Designing a minibinder against an MPN domain protein

A tryptophan sits in a loop of the target, an MPN domain-containing protein from Bacillaceae, on a surface that also offers two phenylalanines, aliphatic side chains and scattered charges. A 74-residue minibinder lays two helices across this surface. All structures and outcomes here are computational predictions, and none comes from an assay.

Target sequence: MIELSEEQYEQIMEHGRREWPLEACGLLAGEEPGVILSVWPLENEWKARNRFFVSAKVVAQTLEHVSHAGHKVLAIYHTHPDTAPYPSYTDLLHHPDDNVIMVILSYKTNPPHMRCFTIKNRTCDEHPFSIKKR

Starting binder sequence: NEVEMYETIVKYLKQGLEALKFMLGFLQYEYKKLGPKNEKEQKQVKAGIENYKEVLAEYEKKLAAAIAKAKAAQ

The binder's first helix sets Leu20, Phe22, Met23, Phe26 and Leu27 against largely hydrophobic surface. Its second helix meets the target's Trp46 and the stretch from Val54 to Val59. Each variant is made from the best design so far, called the baseline, and compared with it. Changes always refer to the binder.

The first variant is F22Y/G25R/Q28T, all in the first helix. Phe22 rests against target Ile76 and His95, while Gly25 and Gln28 graze target His94. The calculation disfavors the variant and finds no reliable placement for it. A new hydroxyl or a bulky arginine may fit poorly here, but the changes cannot be judged separately.

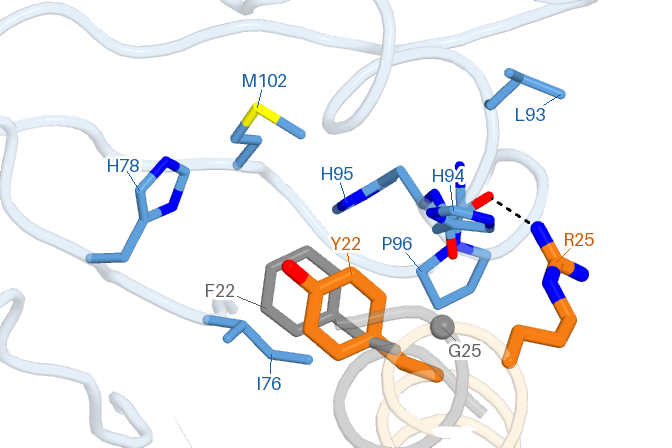
F22Y and G25R near target Ile76, His94 and His95, with old side chains gray, new ones orange and target residues blue. Throughout, dashed lines are the polar contacts of just the one model drawn; the discussion ignores those that don't recur across predictions.

Q28N/N38Q/Y59F spans both helices and the connecting loop. Gln28 brushes target His94, Asn38 hydrogen-bonds to target Arg51, and Tyr59 lightly meets target Ala60 and Leu63. This variant underperforms in silico. Its binding geometry is uncertain, so contacts cannot explain the cost of these conservative changes.

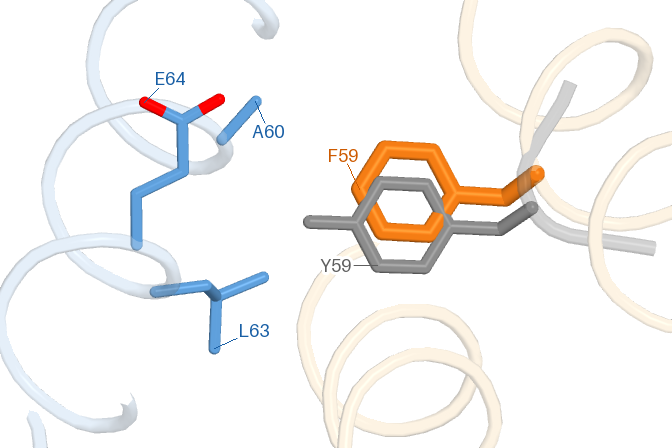
Y59F beside target Ala60, Leu63 and Glu64.

Y12S removes a first-helix ring that leans on target Ser67. The change is predicted to be tolerated, with no clear gain, and the baseline stays. Ser12 makes no lasting target contact, suggesting that the ring contributes little.

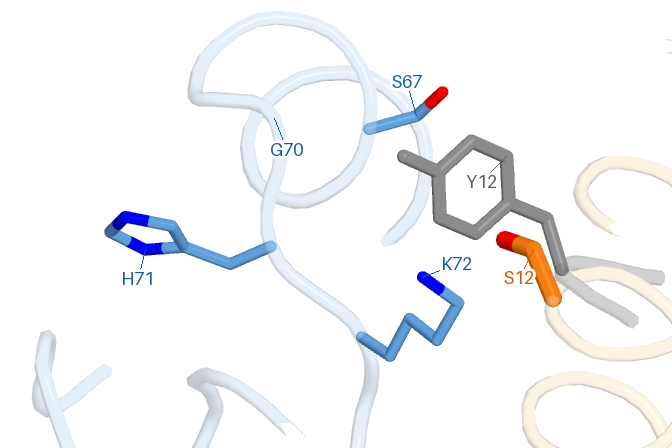
Y12S near target Ser67, His71 and Lys72.

L27Y replaces the first-helix leucine lying against target Phe53. The modelled interaction gets weaker. No dependable pose emerges, but a plausible reading is that this spot suits a compact hydrocarbon better than a longer ring with a polar tip.

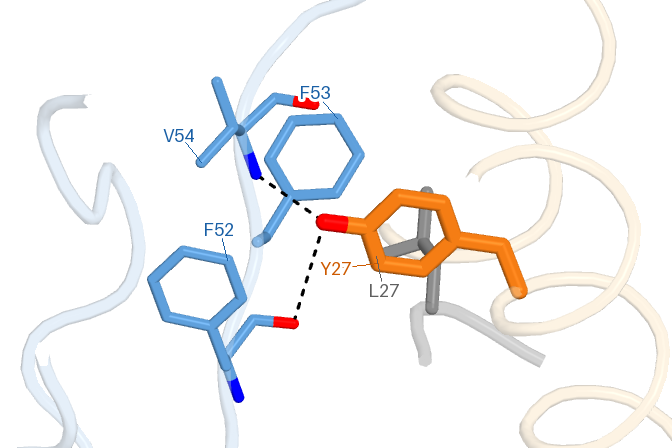
L27Y beside target Phe52, Phe53 and Val54.

K11Y alters a first-helix lysine that forms a salt bridge with target Glu32 but also lies against the positively charged target Lys72. The calculation favors it, and it becomes the baseline. Tyr11 hydrogen-bonds to Glu32 and still contacts Lys72, probably keeping both partners while relieving charge repulsion. Elsewhere, binder Phe26 gains contact with target His78, and binder Gln15 loses its hydrogen bond to the backbone of target Val73.

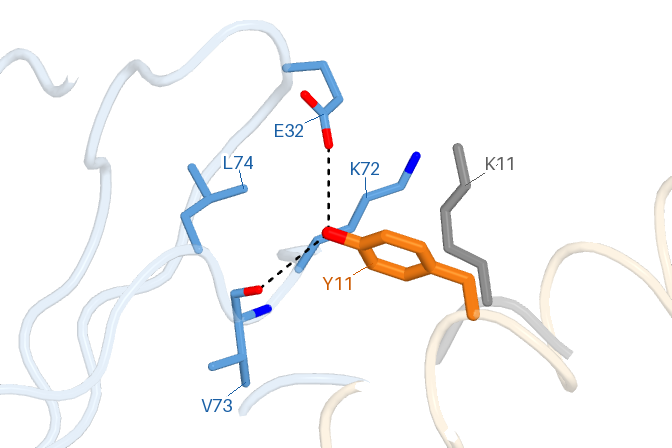
K11Y with target Glu32 and Lys72.

M23R/E30R puts two arginines on the first helix. Met23 nestles among target Cys25, Leu42, Phe52, Val54 and Val59, whereas Glu30 only skims Phe52. The pair is predicted to be severely damaging, and the binder cannot be placed reliably. Burying a charge in the methionine's hydrophobic pocket is the likeliest cause, although E30R may contribute.

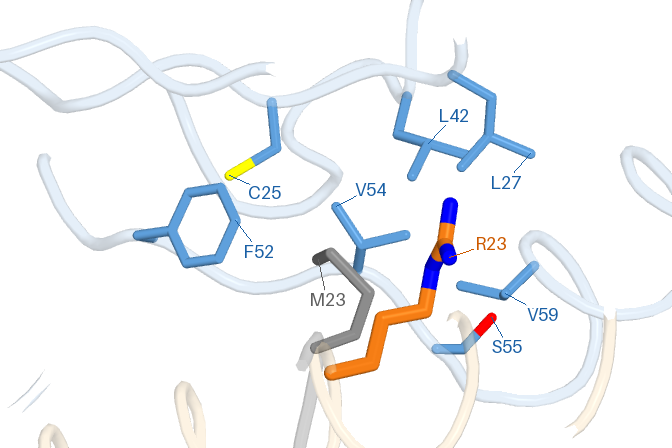
M23R, overlaid on the baseline's pose, among target Cys25, Leu42, Phe52, Val54 and Val59.

Q15M/E18M changes two polar residues in the first helix. Gln15 touches target Val100, and Glu18 lies against target Pro96, Val100 and the like-charged Asp98. The variant underperforms the baseline in silico. Met15 makes only glancing contacts, Met18 keeps just Pro96, and binder Tyr11 loses its hydrogen bond. Any relief of repulsion seems outweighed by the looser fit.

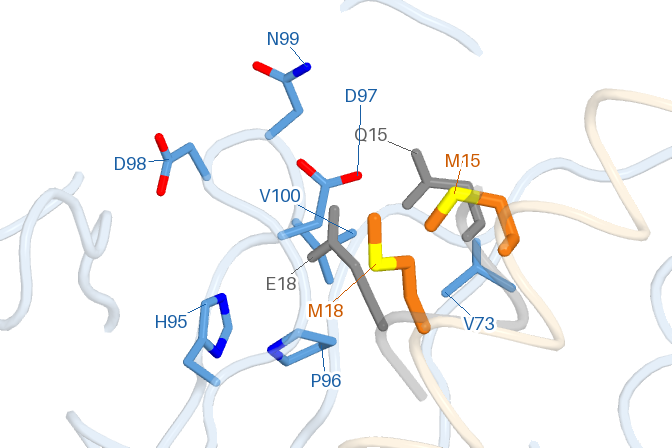
Q15M and E18M near target Val73, Pro96, Asp98 and Val100.

G48L adds a side chain where a second-helix glycine just reaches target Phe53. The modelled interaction gets much weaker. Leu48 contacts target Trp46 and Phe53, while binder Gln44 loses its contact with Trp46. Glycine probably lets the helix approach these rings closely, and leucine may act as a wedge despite making contacts of its own.

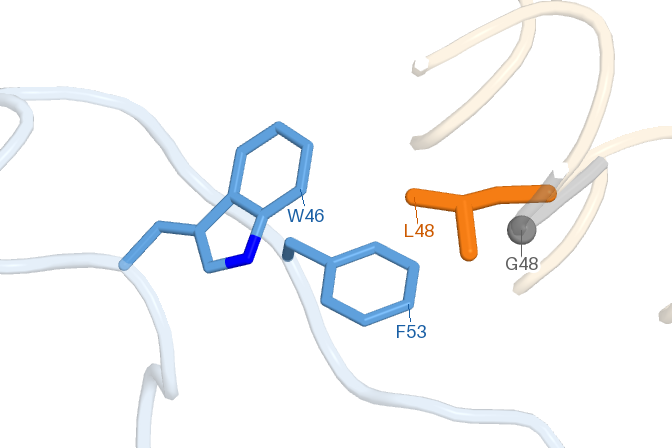
G48L beside target Trp46 and Phe53.

E18T/Y29A shortens two first-helix residues: Glu18, next to target Pro96, Asp98 and Val100, and Tyr29, which rests on target Thr90. The calculation strongly favors the pair, and both enter the baseline. Thr18 keeps those neighbors and hydrogen-bonds to Asp98, while Ala29 hardly reaches Thr90. Trading repulsion between acids for a hydrogen bond is an attractive explanation, though this variant does not isolate it.

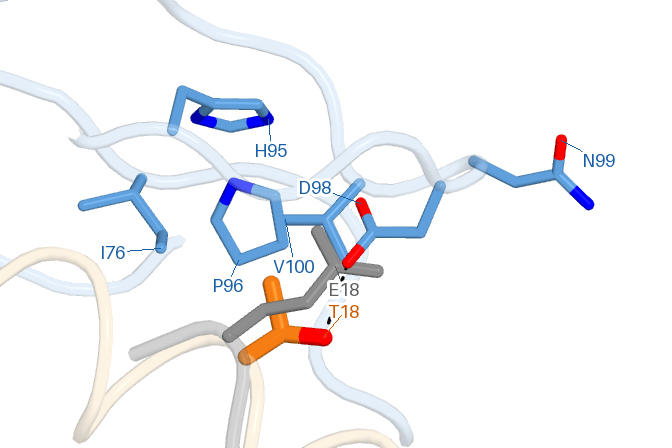
E18T among target Pro96, Asp98 and Val100.

Next comes Y12S/F26G/K62R. Tyr12 now touches target Ser67 and His71, bonding to the latter's backbone; Phe26 lies against target Glu23, Cys25 and Phe52; and Lys62, in the second helix, has no regular partner. The variant outperforms the baseline in silico, and all three changes are carried forward. Ser12 and Gly26 make no lasting target contacts, but Arg62 forms a salt bridge with target Glu64. That bridge may supply the gain, though the contacts do not explain why losing Phe26 is affordable.

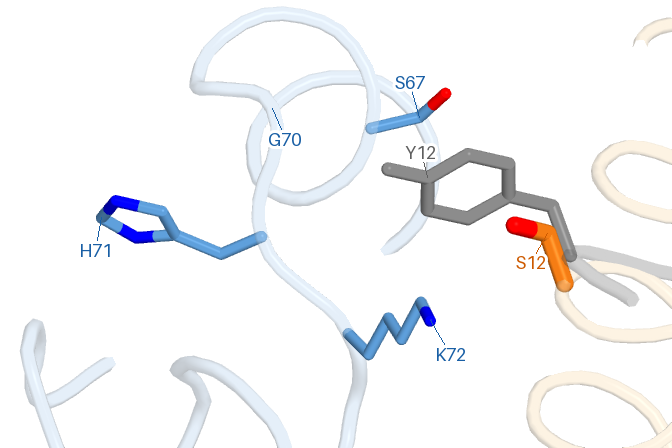
Y12S with target Ser67, Gly70, His71 and Lys72.

T18Y/E30Y/V55I enlarges three side chains. Thr18 hydrogen-bonds to target Asp98, Glu30 now forms a salt bridge with target Arg51, and Val55 in the second helix touches target Ala56. The combination is heavily disfavored by the calculation. Tyr18 loses the hydrogen bond and its contact with target Val100, Tyr30 merely leans on Arg51, and Ile55 still meets Ala56. Replacing two matched polar interactions with bulky rings probably accounts for much of the cost.

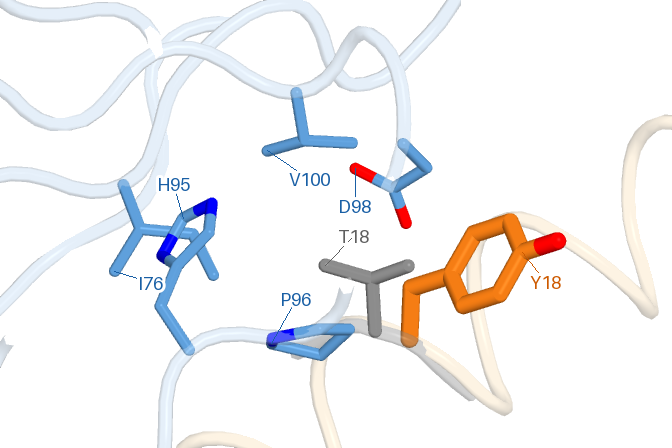
T18Y near target Pro96, Asp98 and Val100.

A19I extends a first-helix alanine that sits just within reach of target Leu27, Leu63 and Ile76. The modelled interaction is essentially unchanged, so the baseline stands. Ile19 settles against target Leu27, Val73 and Ile76, but binder Thr18 loses target Asp98 and binder Leu20 loses target Leu63. The gains and losses appear to cancel.

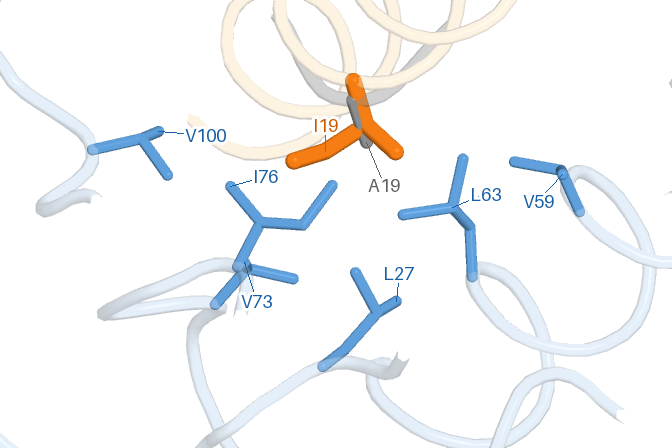
A19I among target Leu27, Leu63, Val73 and Ile76.

T18E restores the original glutamate in place of the threonine bonded to target Asp98. The reversal is predicted to be damaging. Glu18 touches target Pro96 and hydrogen-bonds to the backbone of target Val100, but no longer contacts Asp98. This single change shows that the calculation prefers threonine here, plausibly because a small neutral hydroxyl suits the neighboring acid.

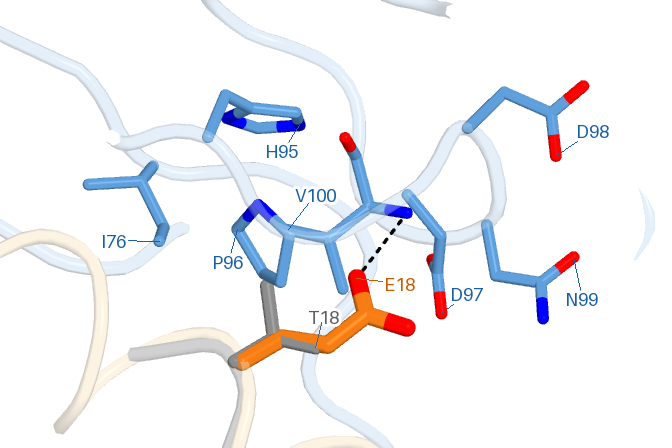
T18E beside target Pro96, Asp98 and Val100.

In A29T/Y59N, the outgoing Ala29 grazes target Thr90 and Tyr59 rests on target Leu63. The modelled interaction weakens. Thr29 makes only faint contacts with target Thr90 and His94, and Asn59 has no consistent partner. Losing the ring's cover over Leu63 is a reasonable, though unisolated, explanation.

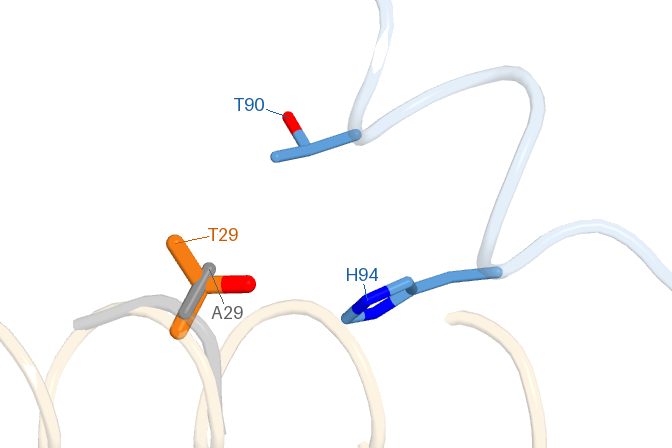
A29T near target Thr90 and His94.

A19L/E30D/L34F changes Ala19, near target Leu27, Leu63 and Ile76; Glu30, paired with target Arg51; and the loop residue Leu34, which brushes that arginine. In silico, the variant underperforms. Leu19 gains hydrophobic contacts, but Asp30 and Phe34 only skim Arg51, and binder Leu20, Met23 and Tyr52 each lose some packing. Aspartate may be too short for the salt bridge, and the leucine may displace its neighbors.

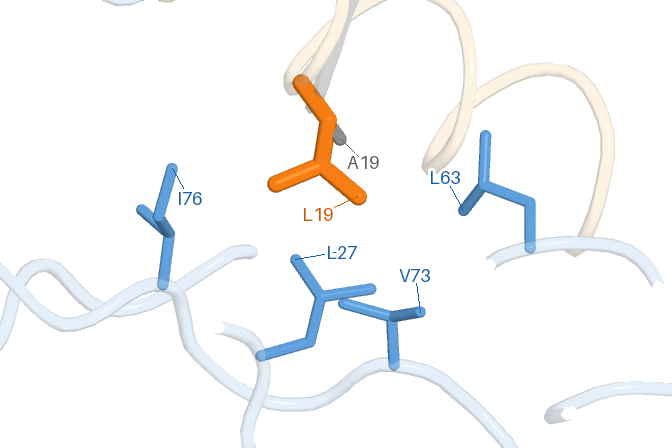
A19L among target Leu27, Leu63, Val73 and Ile76.

A19I/A65D changes the same lightly engaged Ala19 along with Ala65, a second-helix residue with no stable target contact. The pair is predicted to be neutral and is not carried forward. Ile19 again meets target Leu27, Val73 and Ile76, while binder Leu20, Met23 and Tyr52 lose contacts and Asp65 finds no partner. Extra bulk at position 19 seems to redistribute packing without improving it.

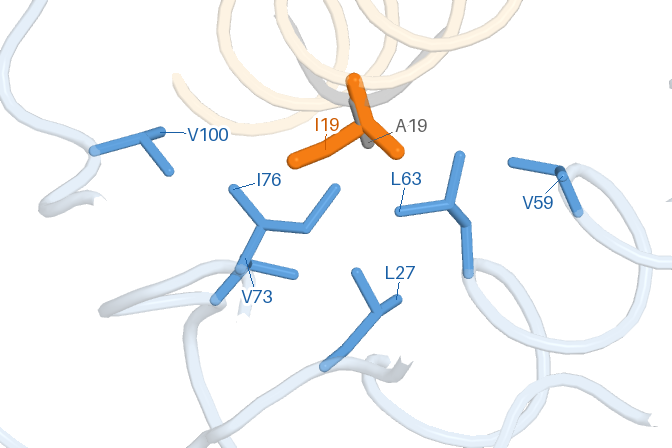
A19I with target Leu27, Val59, Leu63, Val73 and Ile76.

The best design overall is K11Y/Y12S/E18T/F26G/Y29A/K62R. It far outperforms the starting binder in silico, and its interface is predicted with confidence.

Final binder sequence: NEVEMYETIVYSLKQGLTALKFMLGGLQAEYKKLGPKNEKEQKQVKAGIENYKEVLAEYEKRLAAAIAKAKAAQ

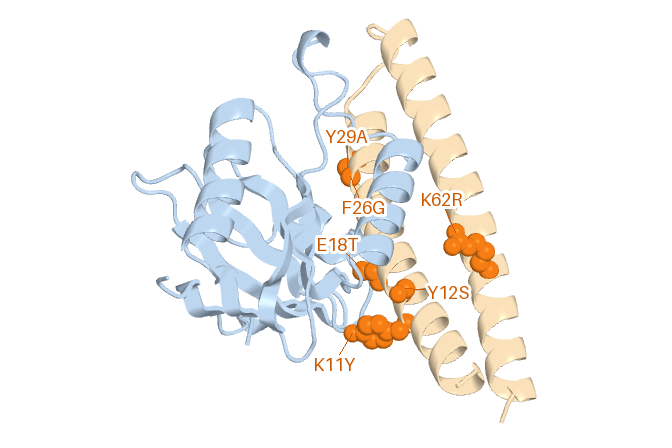
The final complex, with the target pale blue, the binder pale orange and side chains that differ from the start shown as orange spheres.

The predictions favor a binder with a closely fitted hydrophobic center. Met23 occupies the pocket around target Phe52 and Val54, Leu20 covers target Val59 and Leu63, Phe22 meets target Ile76 and His95, and Leu27 lies on target Phe53. On the second helix, Gln44 and Val45 contact target Trp46, with Gly48 apparently leaving room for them. Tyr52 bonds to the backbone of target Val54, and Tyr59 covers target Leu63. Several of these roles rest on the modelled structure alone.

Around that center, the predictions favor side chains matched to the target's charges: tyrosine at binder position 11 between Glu32 and Lys72, threonine at 18 beside Asp98 and, less certainly, glutamate at 30 for Arg51 and arginine at 62 for Glu64. The binder's rings at 12, 26 and 29 appear dispensable, and added bulk at 19 brings no computed gain. The changes to avoid are leucine at 48, tyrosine at 27 and glutamate at 18, and probably also a charge at 23 or a large ring at 18.